# Antibody Fv design against a bacterial DUF4129 domain-containing protein

The surface that this antibody Fv covers on its target, a bacterial DUF4129 domain-containing protein, consists of two helical stretches and a short loop. Structures and changes in binding are all computed predictions, with nothing measured in the lab.

Target sequence: MWILTTIGFFSIVQKPRQSGLTIRSRVATDLDRLRTTYLPTLSATVAGAGTDYPYRATVGREEFALALAQIARDITYANFKGEVARRHGHERERTYSKVWGVLQELEGGSS

Starting Fv: VH: QVQLVETGGGLVQPGGSLRLSCEASEITLSENVMTWVRQAPGKGLEWVSLIADLGATFLSDSLKGRFTVSRDNSKNTMNLEMNSLRAGDTAVYYCARLDARTLRYLDVWGQGTTVTVSS VL: AIQLTQSPSSLSASVGDRVTITCQATHDTLRPVNWYQQKPGKAPKLLIYDTSKLQTGVPSRFSGSGFGTTFTFTISSLQPEDIATYFCHQSISILQIFGPGTKVEIK

The predicted pose of the binder on its target:
């Protein structure tokens, strides 16, 4: 699963033989914000695993599910990109706008 | 009117066991996120445990292995099983609900049940 | 670990006085702060939720404000029935974090 939120961008997977979930980020501070705001039991951030993502941490499945519910209940903004600009600045908002632009290709992907 | 009532407190010797129950009225516990919070005499409030609406259970790190939290949906009760009790576990134990809309605050509290661990 | 502190730990004021309590977080969790009143021998009662919103039935003399790591609770005109201990609180998913409390007394 990929999620773009006002506190960061995350990739969430279950690795082979893992009982919980691995949460990966492009930016270490995204995981730090996730830990302090929603996932207090998120493990310490591990850097430099030679993978698609430079930063990762782990958490229990059920705690992650509760945190997602809280993230959803916290949506009070009318404009996601505007809220991202307010919290992270215009650089992050511009990056997310490029993702929005790429995803418009789904409208042309008939069939 | 929503009410939470704790029972099962009492005097117990160190190393003993006790089971607390929280009965709810006017709400269904399986649809709510419920907590146990304790308060030692003259002290502040301390989080003990939580049950999510889907039934996942969580305990504070210092109490893992000694305490277990559970829910009986047929009786609409939440239970706290306390084992290997210590003097430091002496407290009033409250059950409380996280607000059903936001999960950001404890909007309903029981009156508490007192646990005393004699030395 | 994320902790809340409160100042002062206790205070004594006259009826009609303005009372202010500060709650300080060690981390900016982006979570709001809630305030509870606990009268002697009673359970805590929610007064302020989401930093500044009054719970139903709570008198308008109670208010809250703050952002980041610093939050303030105010009683604009202290009344005899306001003798209590006041606690700040943050809910972070499963974790419930409480301040140590502020005991408010009448002179």
């Amino acid at each position: 699963m990929w999620i773009l939120t006002t506190i960061g961008f995350f990739s969430i997977v279950q690795k082979p033989r893992q009982s919980g979930l691995t949460i990966r980020s492009r930016v270490a501070t995204d995981l730090d914000r996730l830990r302090t705001t929603y996932l207090p039991t998120l493990s310490a951030t591990v850097a430099g695993a030679g993978t698609d993502y430079p930063y990762r941490a782990t958490v229990g499945r059920e705690e992650f599910a509760l945190a997602l519910a809280q993230i959803a209940r916290d949506i009070t903004y009318a404009n996601f990109k505007g809220e991202v600009a307010r919290r992270h600045g215009h650089e992050r908002e511009r990056t997310y706008s490029k993702v929005w632009g790429v995803l418009q290709e789904l409208e042309g992907g008939s069939s | 009117q929503v009410q939470l009532v704790e029972t099962g407190g009492g005097l117990v010797q160190p190393g003993g066991s006790l089971r607390l129950s929280c009965e709810a009225s006017e709400i269904t516990l399986s649809e709510n996120v419920m907590t146990w919070v304790r308060q030692a005499p003259g002290k502040g409030l301390e989080w003990v445990s939580l049950i999510a609406d889907l039934g996942a259970t969580f305990l504070s790190d210092s109490l893992k292995g000694r305490f277990t939290v559970s829910r009986d949906n047929s009786k609409n009760t939440m239970n706290l099983e306390m084992n290997s009790l210590r003097a430091g576990d002496t407290a009033v134990y409250y059950c409380a609900r996280l607000d059903a809309r936001t999960l950001r605050y404890l909007d309903v509290w029981g009156q508490g049940t007192t646990v005393t661990v004699s030395s | 670990a994320i902790q809340l502190t409160q100042s002062p730990s206790s205070l004594s004021a006259s009826v009609g006085d303005r009372v202010t309590i500060t709650c300080q977080a060690t981390h900016d969790t982006l979570r709001p702060v809630n305030w509870y009143q606990q009268k002697p021998g009673k359970a805590p009662k929610l007064l302020i939720y989401d930093t500044s919103k009054l719970q139903t039935g709570v008198p308008s003399r109670f208010s809250g404000s703050g952002f980041g790591t610093t939050f303030t609770f105010t009683i604009s005109s202290l009344q005899p029935e306001d003798i209590a201990t006041y606690f700040c609180h943050q809910s972070i998913s499963i974790l419930q974090i409480f301040g140590p409390g502020t005991k408010v007394e009448i002179k």

Binder residues are marked HC (heavy chain) or LC (light chain), and numbering is sequential along each chain. In the starting model, the HC faces the target's helical stretch from Glu62 to Asp74. The LC covers target Arg33 to Tyr38 and the loop at Pro40, and also reaches Gln70 and Asp74.

Each candidate is built on the best design so far, called the reference, and compared with it. Mutations carry forward only when a candidate becomes the reference.

## CDR-H3 and CDR-L1 on the helical stretches

HC L103F is predicted to rank about level with the reference. In CDR-H3, HC Leu103 rests against target Gln70 and Arg73. Phenylalanine keeps both contacts, reaches target Leu66 and adds a backbone hydrogen bond to Gln70, while LC Arg31 gains a hydrogen bond to target Tyr38. The ring fits, but the extra contacts bring no clear benefit.

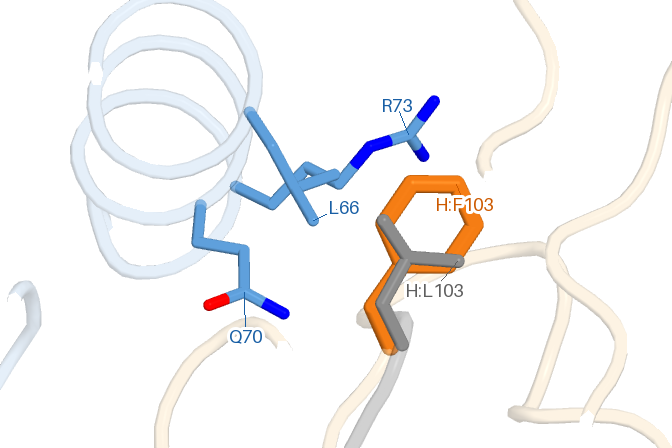
HC L103F beside target Leu66, Gln70 and Arg73, with the old side chain in gray, the new one in orange and target residues in blue. The close-ups each come from a single predicted structure, whose polar contacts are dashed; some don't hold up in repeat predictions, and the text doesn't count them.

Introduced into the reference, LC T29N loosens predicted binding. LC Thr29, in CDR-L1, hydrogen-bonds through its backbone to target Thr37. Asparagine retains that bond and adds contact with target Thr36, but LC Leu30 loses its packing on target Arg33. The branched threonine side chain may help hold the loop in shape.

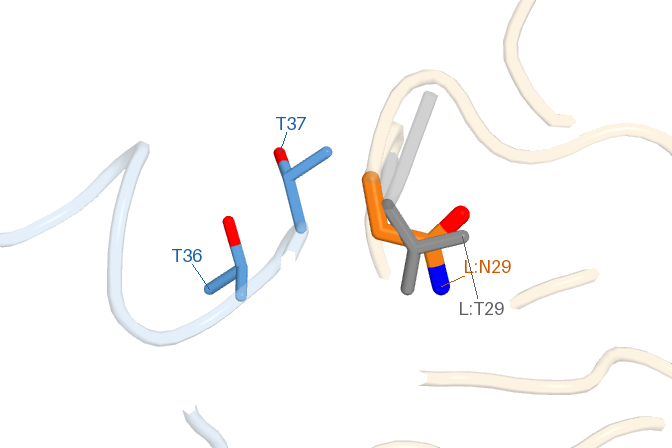
LC T29N with target Thr36 and Thr37.

The predicted affinity of LC T29S/R31G trails that of the reference. Besides the backbone bond at position 29, this pair affects LC Arg31, which lies against target Thr37 and forms a salt bridge with target Asp74. Glycine cannot make that bridge and leaves a loop more flexible, a plausible cost. However, the candidate yields no reliable bound model, so its contacts are unknown, and neither mutation can be singled out.

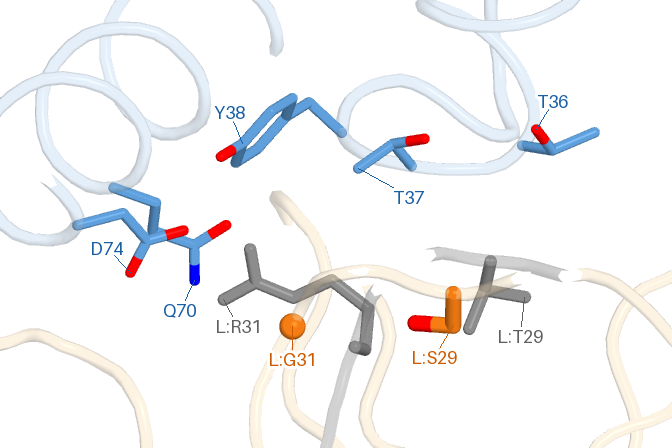
LC T29S/R31G with target Thr36, Thr37, Tyr38, Gln70 and Asp74.

With HC L103Y, predicted binding stays about where it is. Tyrosine reproduces the contacts of phenylalanine at target Leu66, Gln70 and Arg73, and adds a hydrogen bond to Arg73. The bond from LC Arg31 to target Tyr38 also reappears. Neither aromatic side chain improves on leucine, so the starting Fv remains the reference.

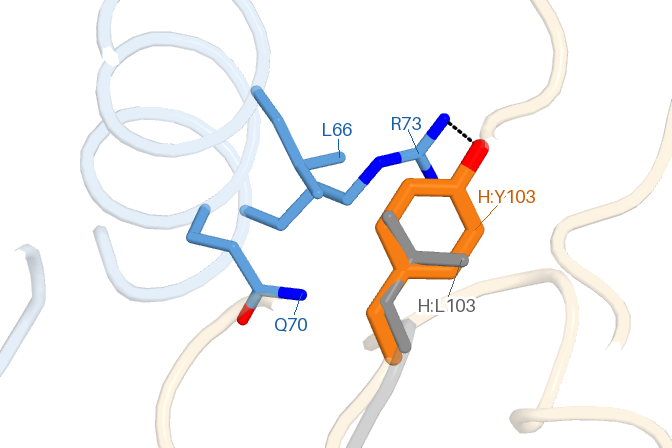
HC L103Y with target Leu66, Gln70 and Arg73.

## The CDR-H3 and CDR-L3 contacts around target Gln70

Modelling places HC L103K/LC S93G above the reference. Lysine keeps the packing on target Arg73, though it gives up Gln70 and brings two positive charges close together. In CDR-L3, LC Ser93 hydrogen-bonds to the backbone of target Tyr38 and, through its own backbone, to Gln70. Glycine loses both bonds and only grazes target Thr37, Tyr38 and Leu66, while LC Arg31 now packs against Tyr38 and hydrogen-bonds to it.

Removing the serine side chain may let the LC loops settle more comfortably, but the gain cannot be assigned to either mutation. The candidate becomes the reference, carrying both forward.

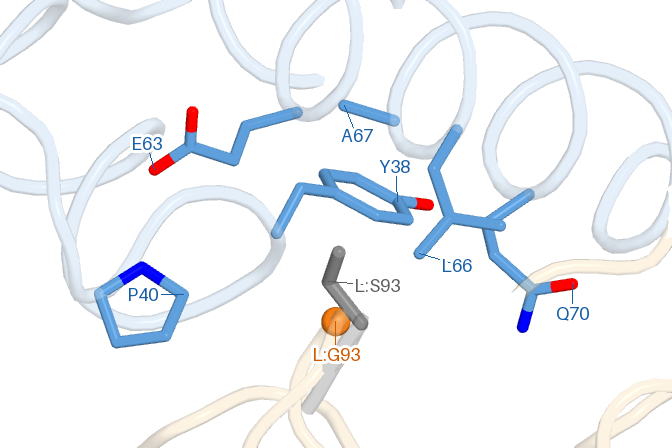
LC S93G with target Tyr38, Pro40, Glu63, Leu66, Ala67 and Gln70.

Added to this reference, HC K103E/LC T29Y weakens predicted binding. Glutamate replaces the like-charge pairing at target Arg73 with a salt bridge, and the backbones of HC Ala100 and Arg101 bond to that same arginine. On the LC, tyrosine trades the backbone bond to target Thr37 for packing on Thr36, which LC Ile2 stops contacting. The LC losses may outweigh the attractive charge pair, but this candidate does not separate the two mutations.

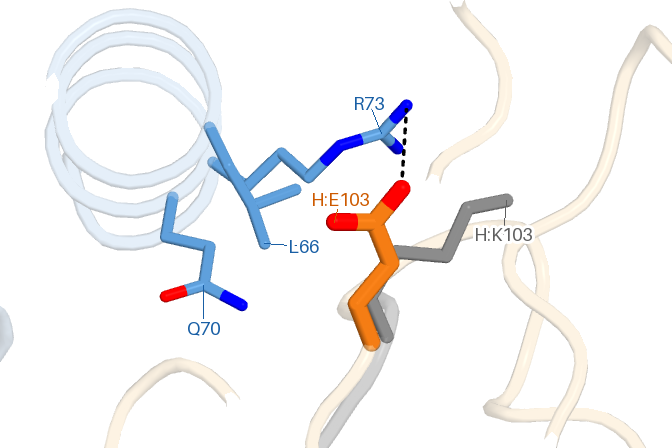
HC K103E with target Leu66, Gln70 and Arg73.

## The LC along target Thr36, Thr37 and Pro40

LC D28Q confers a lower predicted affinity than the reference. Both aspartate and glutamine at this CDR-L1 position only brush target Thr36, so the contacts do not explain the drop. The mutation removes a negative charge and lengthens the side chain, either of which could affect the loop itself.

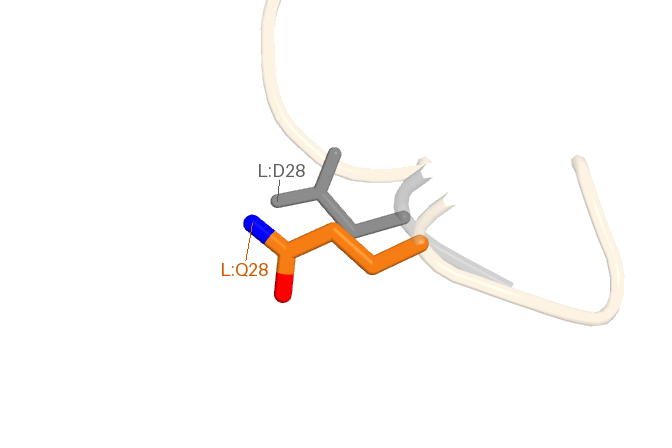
LC D28Q, with no target residue close enough to be drawn.

For LC H27Y/L95M, predicted binding goes down. LC His27 has no consistent target contact, whereas tyrosine packs on target Thr36, and LC Ile2 again loses its contact there. In CDR-L3, methionine lies against target Pro40 just as leucine does. The ring may merely displace an existing contact, or the more flexible methionine may fit less snugly.

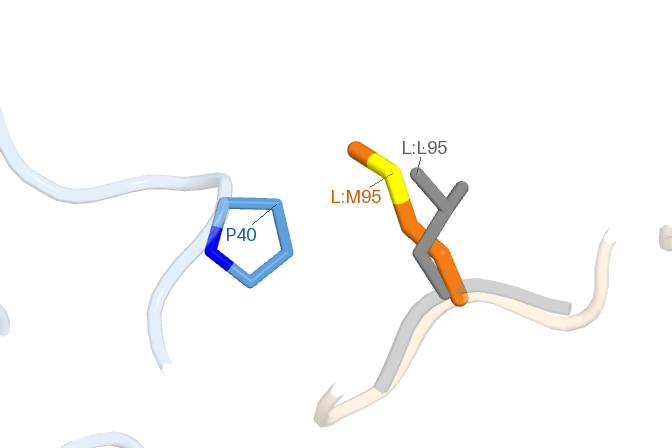
LC L95M with target Pro40.

LC L30H/I92V is predicted to rank far below the reference. In this reference, LC Leu30 lightly touches target Ile7, Thr37 and Arg87, and histidine keeps only the touch on Thr37. Valine at LC 92 retains isoleucine's packing on Thr37 and adds target Pro40. Elsewhere, LC Ile2 loses its packing on target Thr36, and LC Arg31 its packing on Tyr38. One mutation is more polar and the other smaller, so together they may weaken the hydrophobic support of these loops.

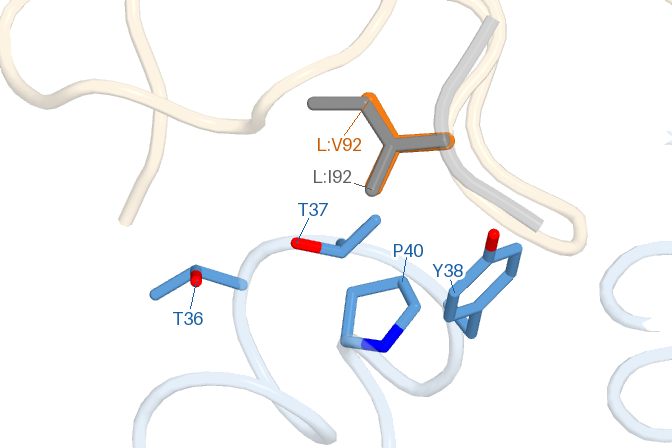
LC I92V with target Thr36, Thr37, Tyr38 and Pro40.

Built into the reference, LC T29L loosens predicted binding by a large margin. Threonine's backbone bond to target Thr37 cannot be checked in the mutant, because no dependable bound arrangement emerges. Leucine is larger, lacks the hydroxyl and branches farther from the backbone, so a poor fit within CDR-L1 is a reasonable guess.

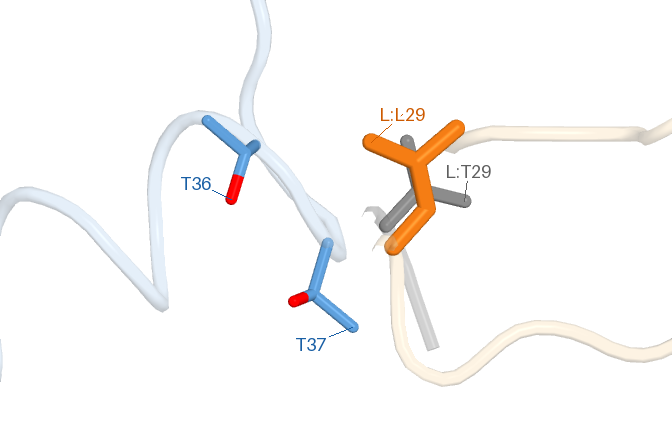
LC T29L with target Thr36 and Thr37.

## CDR-H2 and CDR-L3 near target Leu66

The computed affinity of HC A52V/A56P falls short of the reference. Both positions lie in CDR-H2. Valine turns the slight touch of HC Ala52 on target Leu66 into real packing, and proline keeps the contact of HC Ala56 with target Glu62. These contacts do not account for the loss. Proline's rigid backbone or valine's added bulk could strain the loop.

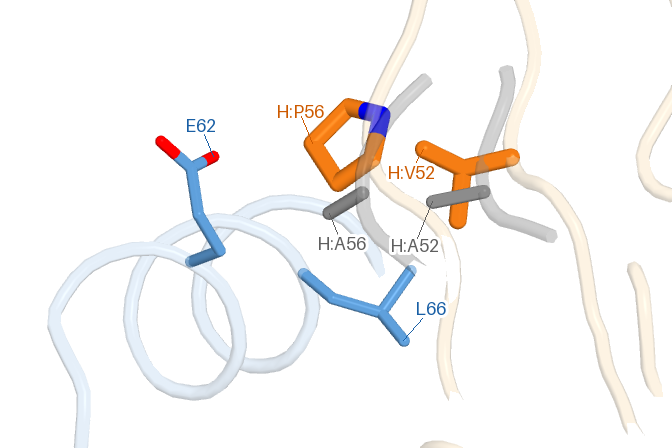
HC A52V/A56P with target Glu62 and Leu66.

With HC L54F/LC I94H, predicted binding goes up. HC Leu54 makes no lasting target contact, but phenylalanine lies against target Ala65 and Leu66, and HC Phe58 gains packing on Leu66 as well. Histidine at LC 94 keeps isoleucine's glancing contacts with target Pro40, Thr41 and Leu66 and adds one with Glu63. LC Arg31 loses both of its interactions with target Tyr38, so a gain evidently does not require them.

Covering a hydrophobic patch with two aromatic rings is the likeliest explanation, although neither mutation is tested alone. Both carry forward in the new reference.

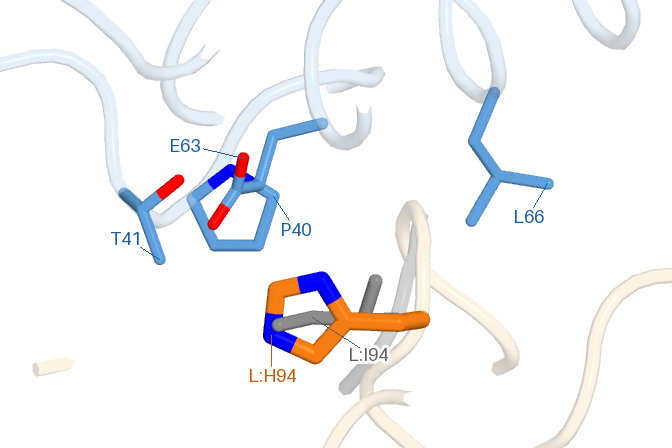
LC I94H with target Pro40, Thr41, Glu63 and Leu66.

## CDR-L1 along target Arg33 to Thr37

The prediction for LC T29V/L30V puts it below the reference. Valine at 29 resembles threonine in shape but has no hydroxyl, and it makes no steady contact in place of the backbone bond to target Thr37. Valine at 30 loses leucine's packing on target Arg33 and only skims Thr37 and Arg87. A new backbone bond from LC Gly93 to target Gln70 apparently does not compensate. Either CDR-L1 mutation could be responsible.

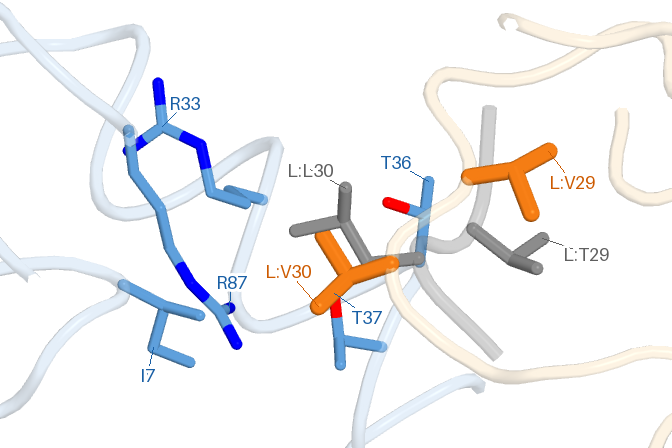
LC T29V/L30V with target Ile7, Arg33, Thr36, Thr37 and Arg87.

Introduced on its own, LC T29Y weakens predicted binding. Tyrosine again packs on target Thr36 and gives up the backbone bond to Thr37, while LC Arg31 regains packing on target Tyr38. Since T29Y is unfavorable by itself here, the earlier HC K103E/LC T29Y result is poor evidence against glutamate at HC 103.

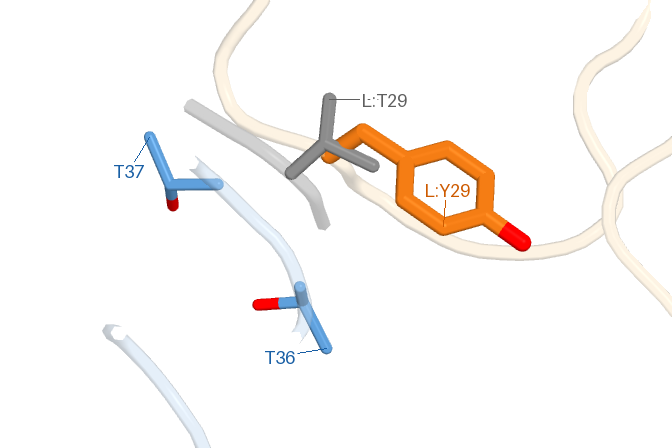
LC T29Y with target Thr36 and Thr37.

## CDR-H3 at target Arg73

HC T102Q gives a predicted affinity about equal to that of the reference. HC Thr102 bonds through its backbone to target Gln70, whereas glutamine bonds to the backbone of target Arg73. One hydrogen bond replaces another, which fits the even outcome, and threonine stays.

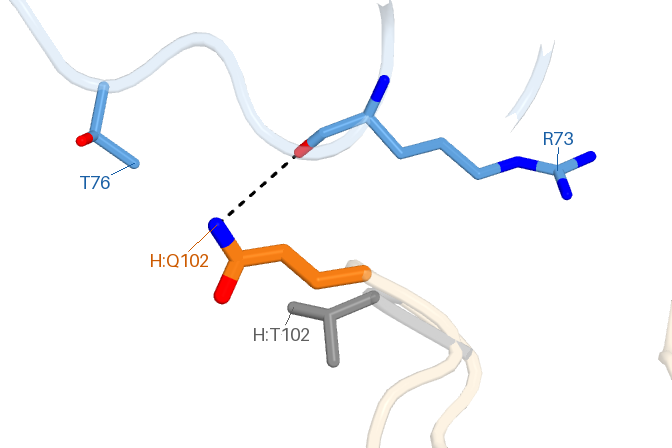
HC T102Q with target Arg73 and Thr76.

For HC K103R, predicted binding rises. Lysine and arginine both pack on target Arg73, and arginine brings its positive charge close to the target's. The contacts alone do not explain the gain. Flat guanidinium groups can stack despite their like charge, which could give arginine an edge that lysine lacks. This candidate becomes the reference.

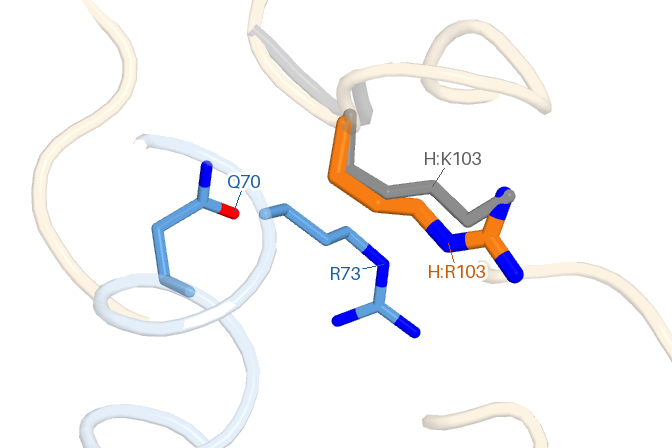
HC K103R with target Gln70 and Arg73.

## The resulting interface

The best design overall carries HC L54F/L103R and LC S93G/I94H. It is predicted to bind far better than the starting Fv, and its interface is modelled with confidence.

Final Fv: VH: QVQLVETGGGLVQPGGSLRLSCEASEITLSENVMTWVRQAPGKGLEWVSLIADFGATFLSDSLKGRFTVSRDNSKNTMNLEMNSLRAGDTAVYYCARLDARTRRYLDVWGQGTTVTVSS VL: AIQLTQSPSSLSASVGDRVTITCQATHDTLRPVNWYQQKPGKAPKLLIYDTSKLQTGVPSRFSGSGFGTTFTFTISSLQPEDIATYFCHQSIGHLQIFGPGTKVEIK

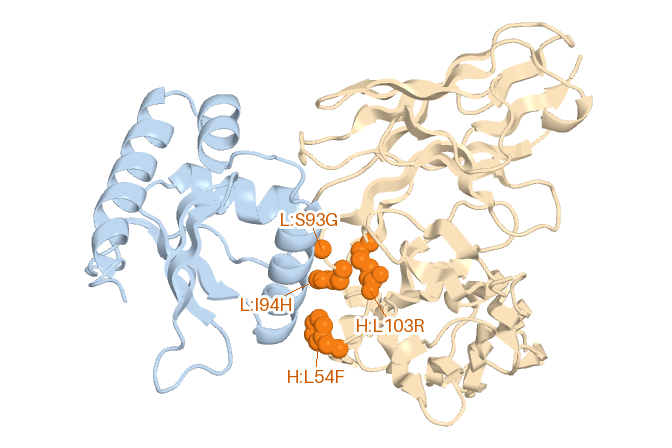
The whole final complex, with the target in pale blue, the binder in pale orange and side chains that differ from the start as orange spheres.

## What the target wants from a binder

On the HC, the predictions favor aromatic side chains at 54 and 58 over the target's Ala65 and Leu66 patch, with alanines left at 52 and 56. Beside target Arg73, they favor arginine over lysine at HC 103 despite the like charge, while aromatic residues there only match leucine. HC 102 accepts threonine or glutamine. Target Asp74 holds salt bridges with HC Arg104 and LC Arg31, which argues for keeping both positive, though neither is tested alone.

On the LC, the predictions favor an unchanged CDR-L1, with Asp28 retained, Thr29 bonded to target Thr37 and Leu30 against target Arg33. Every candidate that replaces Thr29 fares worse, suggesting a need for a small, branched side chain with a hydroxyl. In CDR-L3, hydrophobic Ile92 and Leu95 cover target Pro40, while Gly93 and His94 each have support only as part of a pair.

The predictions argue against bulkier CDR-L1 residues reaching toward target Thr36, against the LC L30H/I92V combination, and against assuming that an added contact means tighter binding.